Interface mutations in a nanobody against an Endozoicomonas OB-fold protein

The target is an OB-fold domain-containing protein from the bacterium Endozoicomonas. Its site consists mainly of strands and loops that mix aliphatic, polar and charged side chains.

Target sequence: MNKTLTAFLAASTIALTTGNAFAEYTGPGSTPKISDVASINKNPIDDTQVELTGYLTKKIDKETYLFSDGKDSIQVEIDSEDLPHVSINEKTQVKISGEVEAGSFETTEIEVEKISII

Starting nanobody, 123 residues: QWQLVESGGGLVQAGGSLRLSCTASGFTFPILLMGWYRQTAGNEREWVAFIINNGDTYYADSVKGRFTISRDNAKNTVYLQMNSLKPEDTAVYYCAAETPEDSPYEPNDAAYWGQGTPVTVSS

Predicted starting complex, target first:
Amino acid sequence: MNKTLTAFLAASTIALTTGNAFAEYTGPGSTPKISDVASINKNPIDDTQVELTGYLTKKIDKETYLFSDGKDSIQVEIDSEDLPHVSINEKTQVKISGEVEAGSFETTEIEVEKISII
Amino acid sequence: QWQLVESGGGLVQAGGSLRLSCTASGFTFPILLMGWYRQTAGNEREWVAFIINNGDTYYADSVKGRFTISRDNAKNTVYLQMNSLKPEDTAVYYCAAETPEDSPYEPNDAAYWGQGTPVTVSS
Repeated sequence: MNKTLTAFLAASTIALTTGNAFAEYTGPGSTPKISDVASINKNPIDDTQVELTGYLTKKIDKETYLFSDGKDSIQVEIDSEDLPHVSINEKTQVKISGEVEAGSFETTEIEVEKISII
Repeated sequence: QWQLVESGGGLVQAGGSLRLSCTASGFTFPILLMGWYRQTAGNEREWVAFIINNGDTYYADSVKGRFTISRDNAKNTVYLQMNSLKPEDTAVYYCAAETPEDSPYEPNDAAYWGQGTPVTVSS
């Protein structure tokens, strides 16, 4: 390799084309979110942002559900207006995002801000 | 092969107490929920109390303040302490469990059932 062609590492320049920007951009500026139920149950911290994938495994009350990611369960609250406009059941995989509500006098739960079917 | 084995049912006078127990064994998946259901003659089963794997407990309105569910993880056993029993609590009580693979959405349904233990509360 001669110094006259050093600027010619065009192969390195061509590697620019990745569409992996979609690939869950998690770099600087992204919101750090807890993504597993076990971590929430082990150390519930009020107002922590979460984004979970799993199932609404049981409806306990009008706006209260159990959610599981396949290993652990937690109580979630979902306003009726935020539910998907199609019927869902325990077999429907969903993504939920929201925040942990925890306190000395409360059951730890997730206040769901957004739910979508995957 | 999975099992749910109940014990502790029987005959008791109103105002009395009973303690039910249910031991789970042979499940190949984690148990996400264990609980108690009851069925009176001519009616569908209704849920009574649940405990989920993080330790949270849930009670039907008709038993709140009178019944307490608890768990001994070392023995894979849940208990239902039933106090201040009423004739209306007369039913067959079923232990039930749910796993990630089988978790019916409706609160009165469950995936795995014990054989049931009769409870009779005489007035």

Numbering is sequential along each chain and follows no antibody scheme. Initially, the binder's CDR2 lies against target Asn41, Ile60, Leu66 and the stretch from Lys71 to Gln75. CDR3 follows the target strand from Leu56 to Lys59 and reaches the loop around Glu90. All structures and binding outcomes here are computed, not measured. Each round mutates the best design so far, called the incumbent.

Round 1 tests Leu32Glu + Phe50Glu. Binder Leu32, in CDR1, rests against target Asp72, while Phe50, in CDR2, grazes target Lys58 and Ile60. The predicted effect on affinity is strongly detrimental, and the starting design stays. The variant cannot be placed reliably on the target. A carboxylate may be poorly suited to the neighborhood of acidic Asp72 or nonpolar Ile60, but the two effects cannot be separated here.

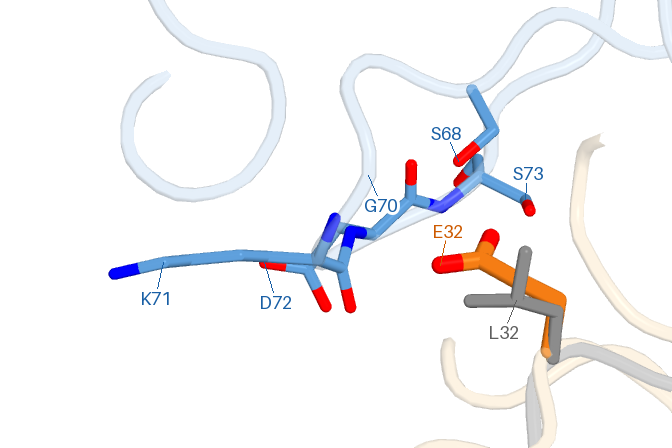
Leu32Glu overlaid on the earlier pose, with the old side chain gray, the new one orange, and target residues including Lys71, Asp72 and Ser73 blue. Throughout, dashed lines are the polar contacts of just the one model drawn; some don't hold up in repeat predictions, and the text doesn't count them.

Round 2 tests Asn53Asp + Glu98Asp. In CDR2, Asn53 hydrogen-bonds to target Asp72 and the backbone of Lys71 and Ser73. In CDR3, Glu98 forms a salt bridge with target Lys58. The computed verdict is greatly improved binding, and the double mutant becomes the incumbent. Asp98 keeps the salt bridge. Asp53 lies against target Asp72 and Ser73 and hydrogen-bonds to the serine's side chain and backbone, while binder Leu32 loses touch with Asp72. The Ser73 bonds or a less flexible salt bridge may outweigh the close like charges of Asp53 and Asp72, though neither mutation can be credited alone.

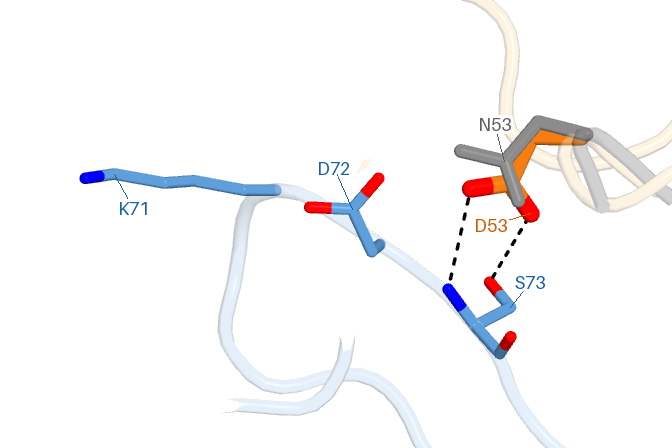
Asn53Asp with target Lys71, Asp72 and Ser73.

Round 3 introduces Pro100Glu in CDR3, where the proline sits against target Gly70. The prediction places the variant far below the incumbent. No dependable binding geometry emerges. Proline's ring may shape the loop and fit against the glycine in a way that a flexible, charged side chain cannot.

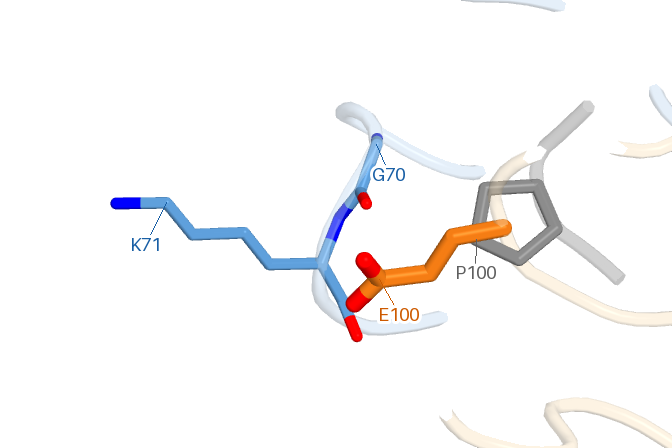
Pro100Glu overlaid on the earlier pose, with target Gly70 and Lys71.

Round 4 tests Ile52Met, at a CDR2 residue in contact with target Leu66. Predicted binding worsens sharply. The variant's placement is uncertain. Methionine is also hydrophobic, but longer and unbranched, which suggests that shape matters at this contact.

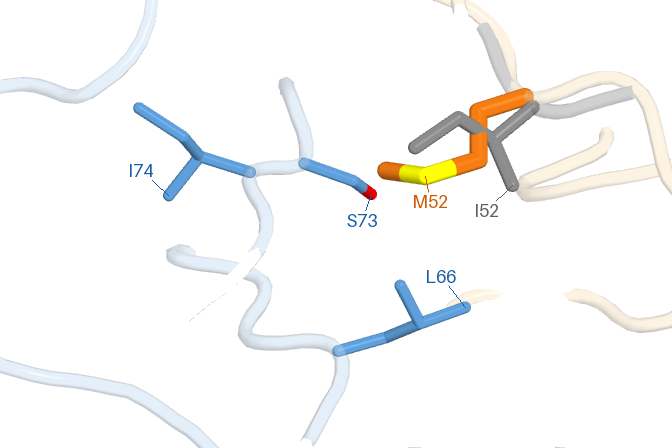
Ile52Met with target Leu66, Ser73 and Ile74.

Round 5 applies Ser103Arg to a CDR3 serine that touches target Thr57. The variant is expected to lose much of its affinity. Its contacts cannot be assigned reliably. Arginine may be too bulky beside the strand, or its charge may be unwelcome near the target's lysines.

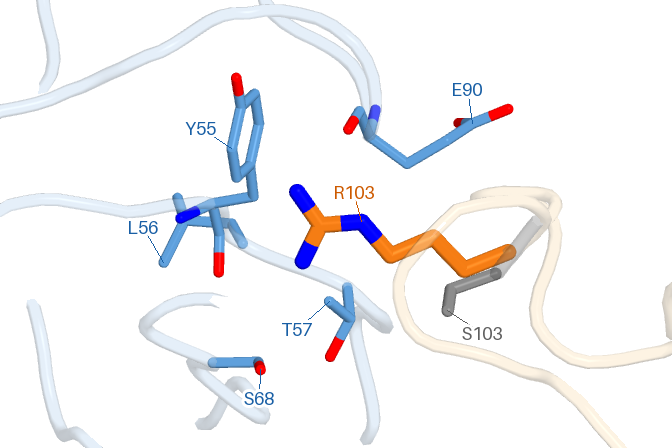
Ser103Arg overlaid on the earlier pose, with target Tyr55, Leu56, Thr57, Ser68 and Glu90.

Round 6 tests Tyr58Trp. This CDR2 tyrosine lies against target Leu66 and hydrogen-bonds to Gln75. Modelled in the incumbent, the mutation seems highly unfavorable to binding. Tryptophan still bonds to Gln75 and spreads over target Ile60, Leu66 and Gln75. However, binder Ile52 loses Leu66, and binder Asp53 loses its packing against Asp72 and its bond to the Ser73 backbone. The larger ring probably gains its contacts by displacing its CDR2 neighbors.

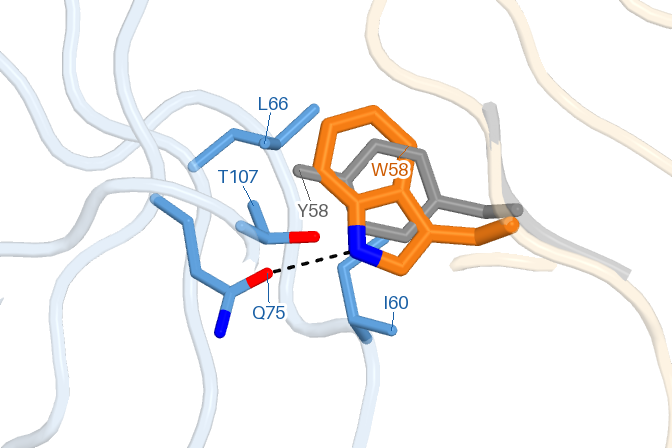
Tyr58Trp with target Ile60, Leu66, Gln75 and Thr107.

Round 7 introduces Tyr105Arg in CDR3. The tyrosine contacts target Leu56, Lys59, Tyr65, Asn89 and Glu90, and its backbone hydrogen-bonds to Glu90 and the Lys59 backbone. The expected effect on affinity is severely detrimental. Arginine keeps the Lys59 bond, adds bonds to the backbone of target Thr57 and Ile88, and touches Thr57, Lys58, Tyr65 and Asn89. It no longer meets Leu56 or Glu90, and the new polar interactions apparently do not repay that loss.

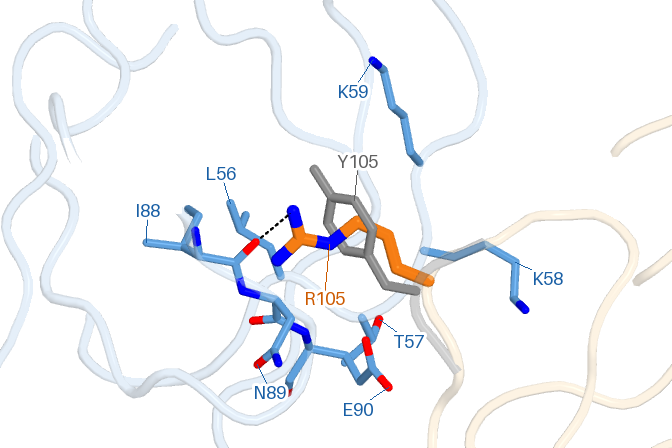
Tyr105Arg with target Leu56 to Lys59 and Ile88 to Glu90.

Round 8 tests Leu33Asp, at a CDR1 leucine resting against target Lys58. The predicted verdict is greatly reduced binding. No well-defined complex results, so there is no evidence of a new salt bridge. Lys58 already pairs with binder Asp98, and may be better served by a nonpolar neighbor than by a second acid.

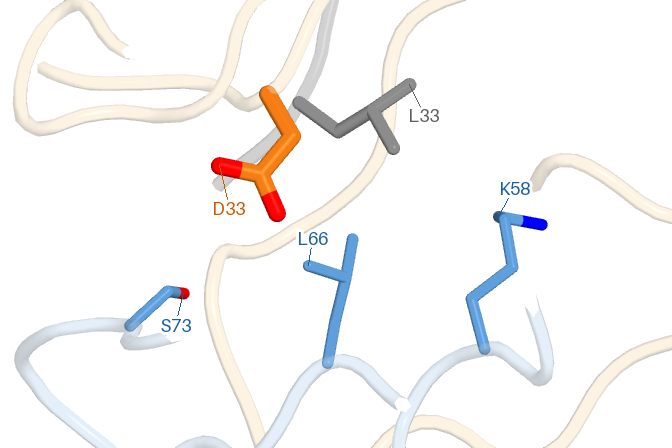
Leu33Asp overlaid on the earlier pose, with target Lys58, Leu66 and Ser73.

Round 9 tests Ile52Val, shortening the CDR2 side chain that meets target Leu66. Computed binding falls far below that of the incumbent. Valine still reaches Leu66, and binder Leu32 and Tyr58 pick up target Thr57 and Ile60, respectively. But binder Asp53 no longer fits closely against Asp72 and Ser73, and binder Asn54 loses its hydrogen bond to target Asn41. Taken with the methionine result, this suggests that isoleucine's particular shape positions the residues after it.

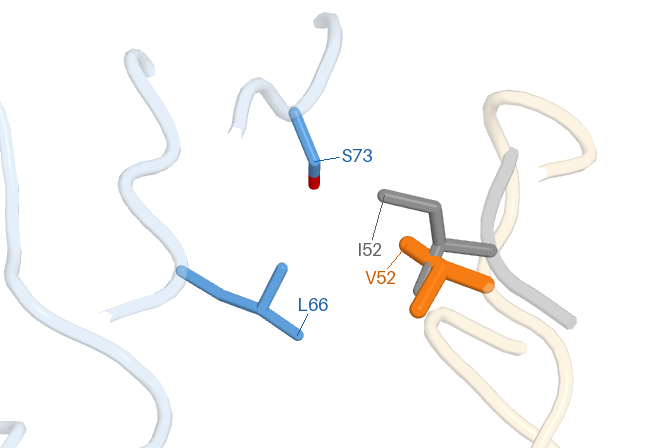
Ile52Val with target Leu66 and Ser73.

Round 10 introduces Phe50Asp in CDR2, where the ring now lies against target Lys58 and Ile60. Modelled binding worsens greatly. The variant finds no convincing orientation. Both variants with an acid here fare badly, which suggests that covering Ile60 and the hydrocarbon part of Lys58 matters more than offering an opposite charge.

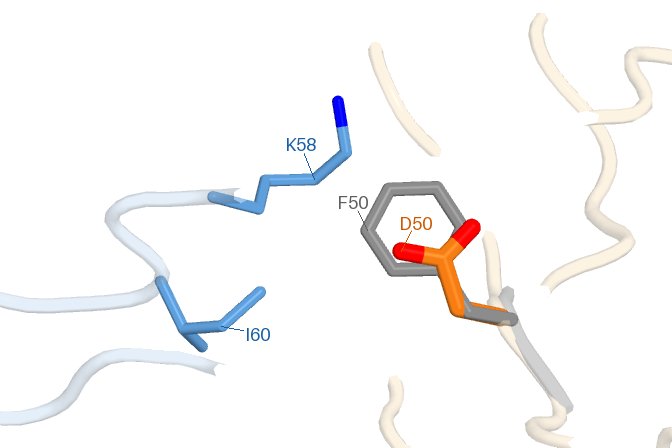
Phe50Asp overlaid on the earlier pose, with target Lys58 and Ile60.

Round 11 tests Tyr105Leu, replacing the CDR3 ring that sits among target Leu56, Lys59, Tyr65, Asn89 and Glu90. The variant gains predicted affinity and becomes the incumbent. Leucine preserves the backbone hydrogen bonds to Lys59 and Glu90 and most of the packing, giving up Tyr65 and adding Lys58. An aliphatic side chain may fit between strand and loop more comfortably than the ring, while keeping the Leu56 contact that arginine loses.

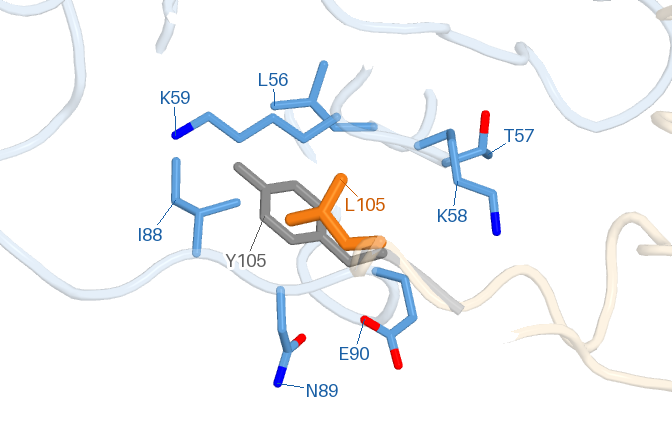
Tyr105Leu with target Leu56 to Lys59 and Ile88 to Glu90.

Round 12 applies Leu105Thr to the new leucine, which touches target Leu56, Lys58, Lys59, Asn89 and Glu90. In the prediction, this mutation appears very unfavorable to binding. The resulting complex is too uncertain to describe. Threonine may be too short and polar to fill the space.

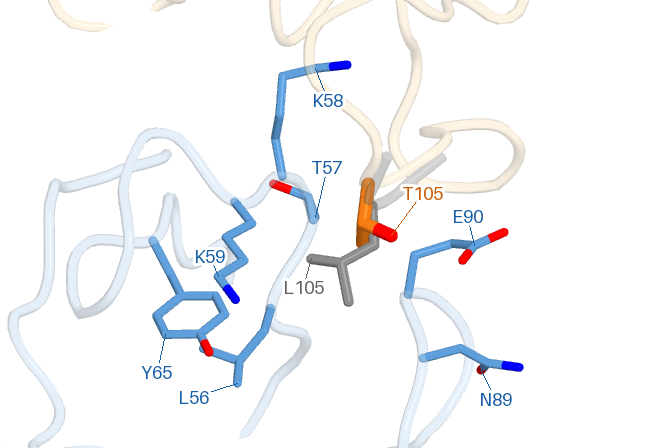
Leu105Thr with target Leu56 to Lys59, Tyr65, Asn89 and Glu90.

Round 13 tests Asp53Asn + Ser103Pro. Binder Asp53 hydrogen-bonds to target Ser73 beside Asp72, and binder Ser103 touches target Thr57. The computed effect on affinity is detrimental. Asn53 removes the like-charge pairing, still bonds to Ser73 and regains the Lys71 backbone, but loses the close packing. Pro103 keeps Thr57. Elsewhere, binder Leu32, Asp102 and Glu106 gain contacts with target Ser68, Lys91 and Lys58, respectively, while the backbone of binder Glu101 and Leu105 loses its bonds to target Lys91 and Glu90. A looser hold on that loop may explain the decline, but either mutation could be responsible.

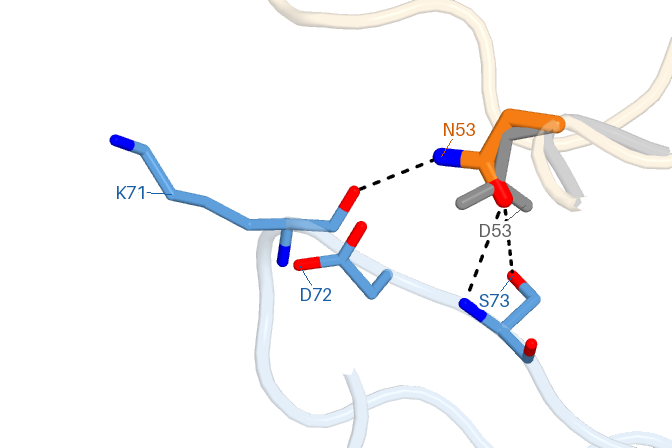
Asp53Asn with target Lys71, Asp72 and Ser73.

Round 14 tests Leu32Thr + Leu105His. Binder Leu32 only brushes target Ser68, Lys71 and Ser73, whereas Leu105 sits between the target's Leu56 strand and Glu90 loop. The prediction puts the pair far below the incumbent. Thr32 makes no lasting contact. His105 retains both backbone bonds and touches target Lys59, Tyr65 and Glu90, but leaves Leu56, Lys58 and Asn89. Binder Leu33 and Asn54 gain packing against target Lys58 and Ser73, while links to target Asn41, Gly70 and Lys91 disappear. The result fits a preference for a largely nonpolar residue at position 105, although Thr32 may contribute.

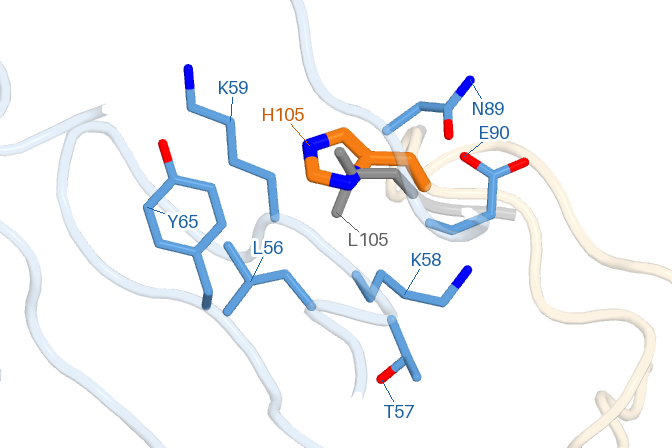
Leu105His with target Leu56 to Lys59, Tyr65, Asn89 and Glu90.

Round 15 tests Leu33Thr + Pro100Leu. Binder Leu33 has marginal contact with target Lys58 and Leu66, and Pro100 rests against target Gly70. The modelled verdict is much reduced binding, and the incumbent stands. Without a reliable placement, contacts cannot explain the loss. Both variants lacking Pro100 fare badly, consistent with a role in shaping CDR3, but Thr33 may also matter.

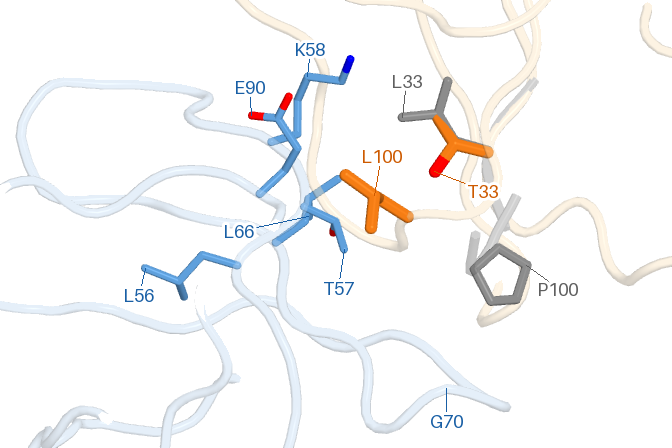
Leu33Thr + Pro100Leu overlaid on the earlier pose, with target residues including Lys58, Leu66 and Gly70.

The best design overall carries Asn53Asp + Glu98Asp + Tyr105Leu. It is predicted to bind far better than the starting nanobody, and its interface is modelled with confidence.

Final sequence: QWQLVESGGGLVQAGGSLRLSCTASGFTFPILLMGWYRQTAGNEREWVAFIIDNGDTYYADSVKGRFTISRDNAKNTVYLQMNSLKPEDTAVYYCAADTPEDSPLEPNDAAYWGQGTPVTVSS

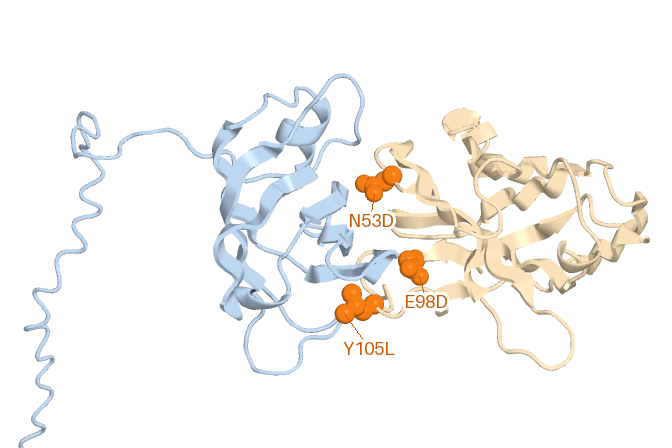
The final complex, with the target pale blue, the binder pale orange and the side chains changed by Asn53Asp + Glu98Asp + Tyr105Leu as orange spheres.

The predictions favor a binder that surrounds target Lys58 with a salt bridge from Asp98, backbone hydrogen bonds from Pro104 and Asp109, and the ring of Phe50. Binder position 105 pairs with the target's Lys59 backbone and does best with a sizeable hydrophobic side chain that reaches Leu56, with leucine ahead of tyrosine. In CDR2, the predictions favor Ile52 and Tyr58 over the patch formed by target Leu66 and Ile60, and short polar residues, Asp53 and Asn54, bonding to target Ser73 and Asn41. Asp53 and Asp98 are supported only as a pair. In CDR3, rigid Pro100 and small Ser103 are worth keeping. The predictions argue against acids at binder positions 33, 50 and 100, arginine at 103, charged or small polar residues at 105, and even conservative changes of shape at 52 and 58, where new contacts can come at the cost of neighboring ones.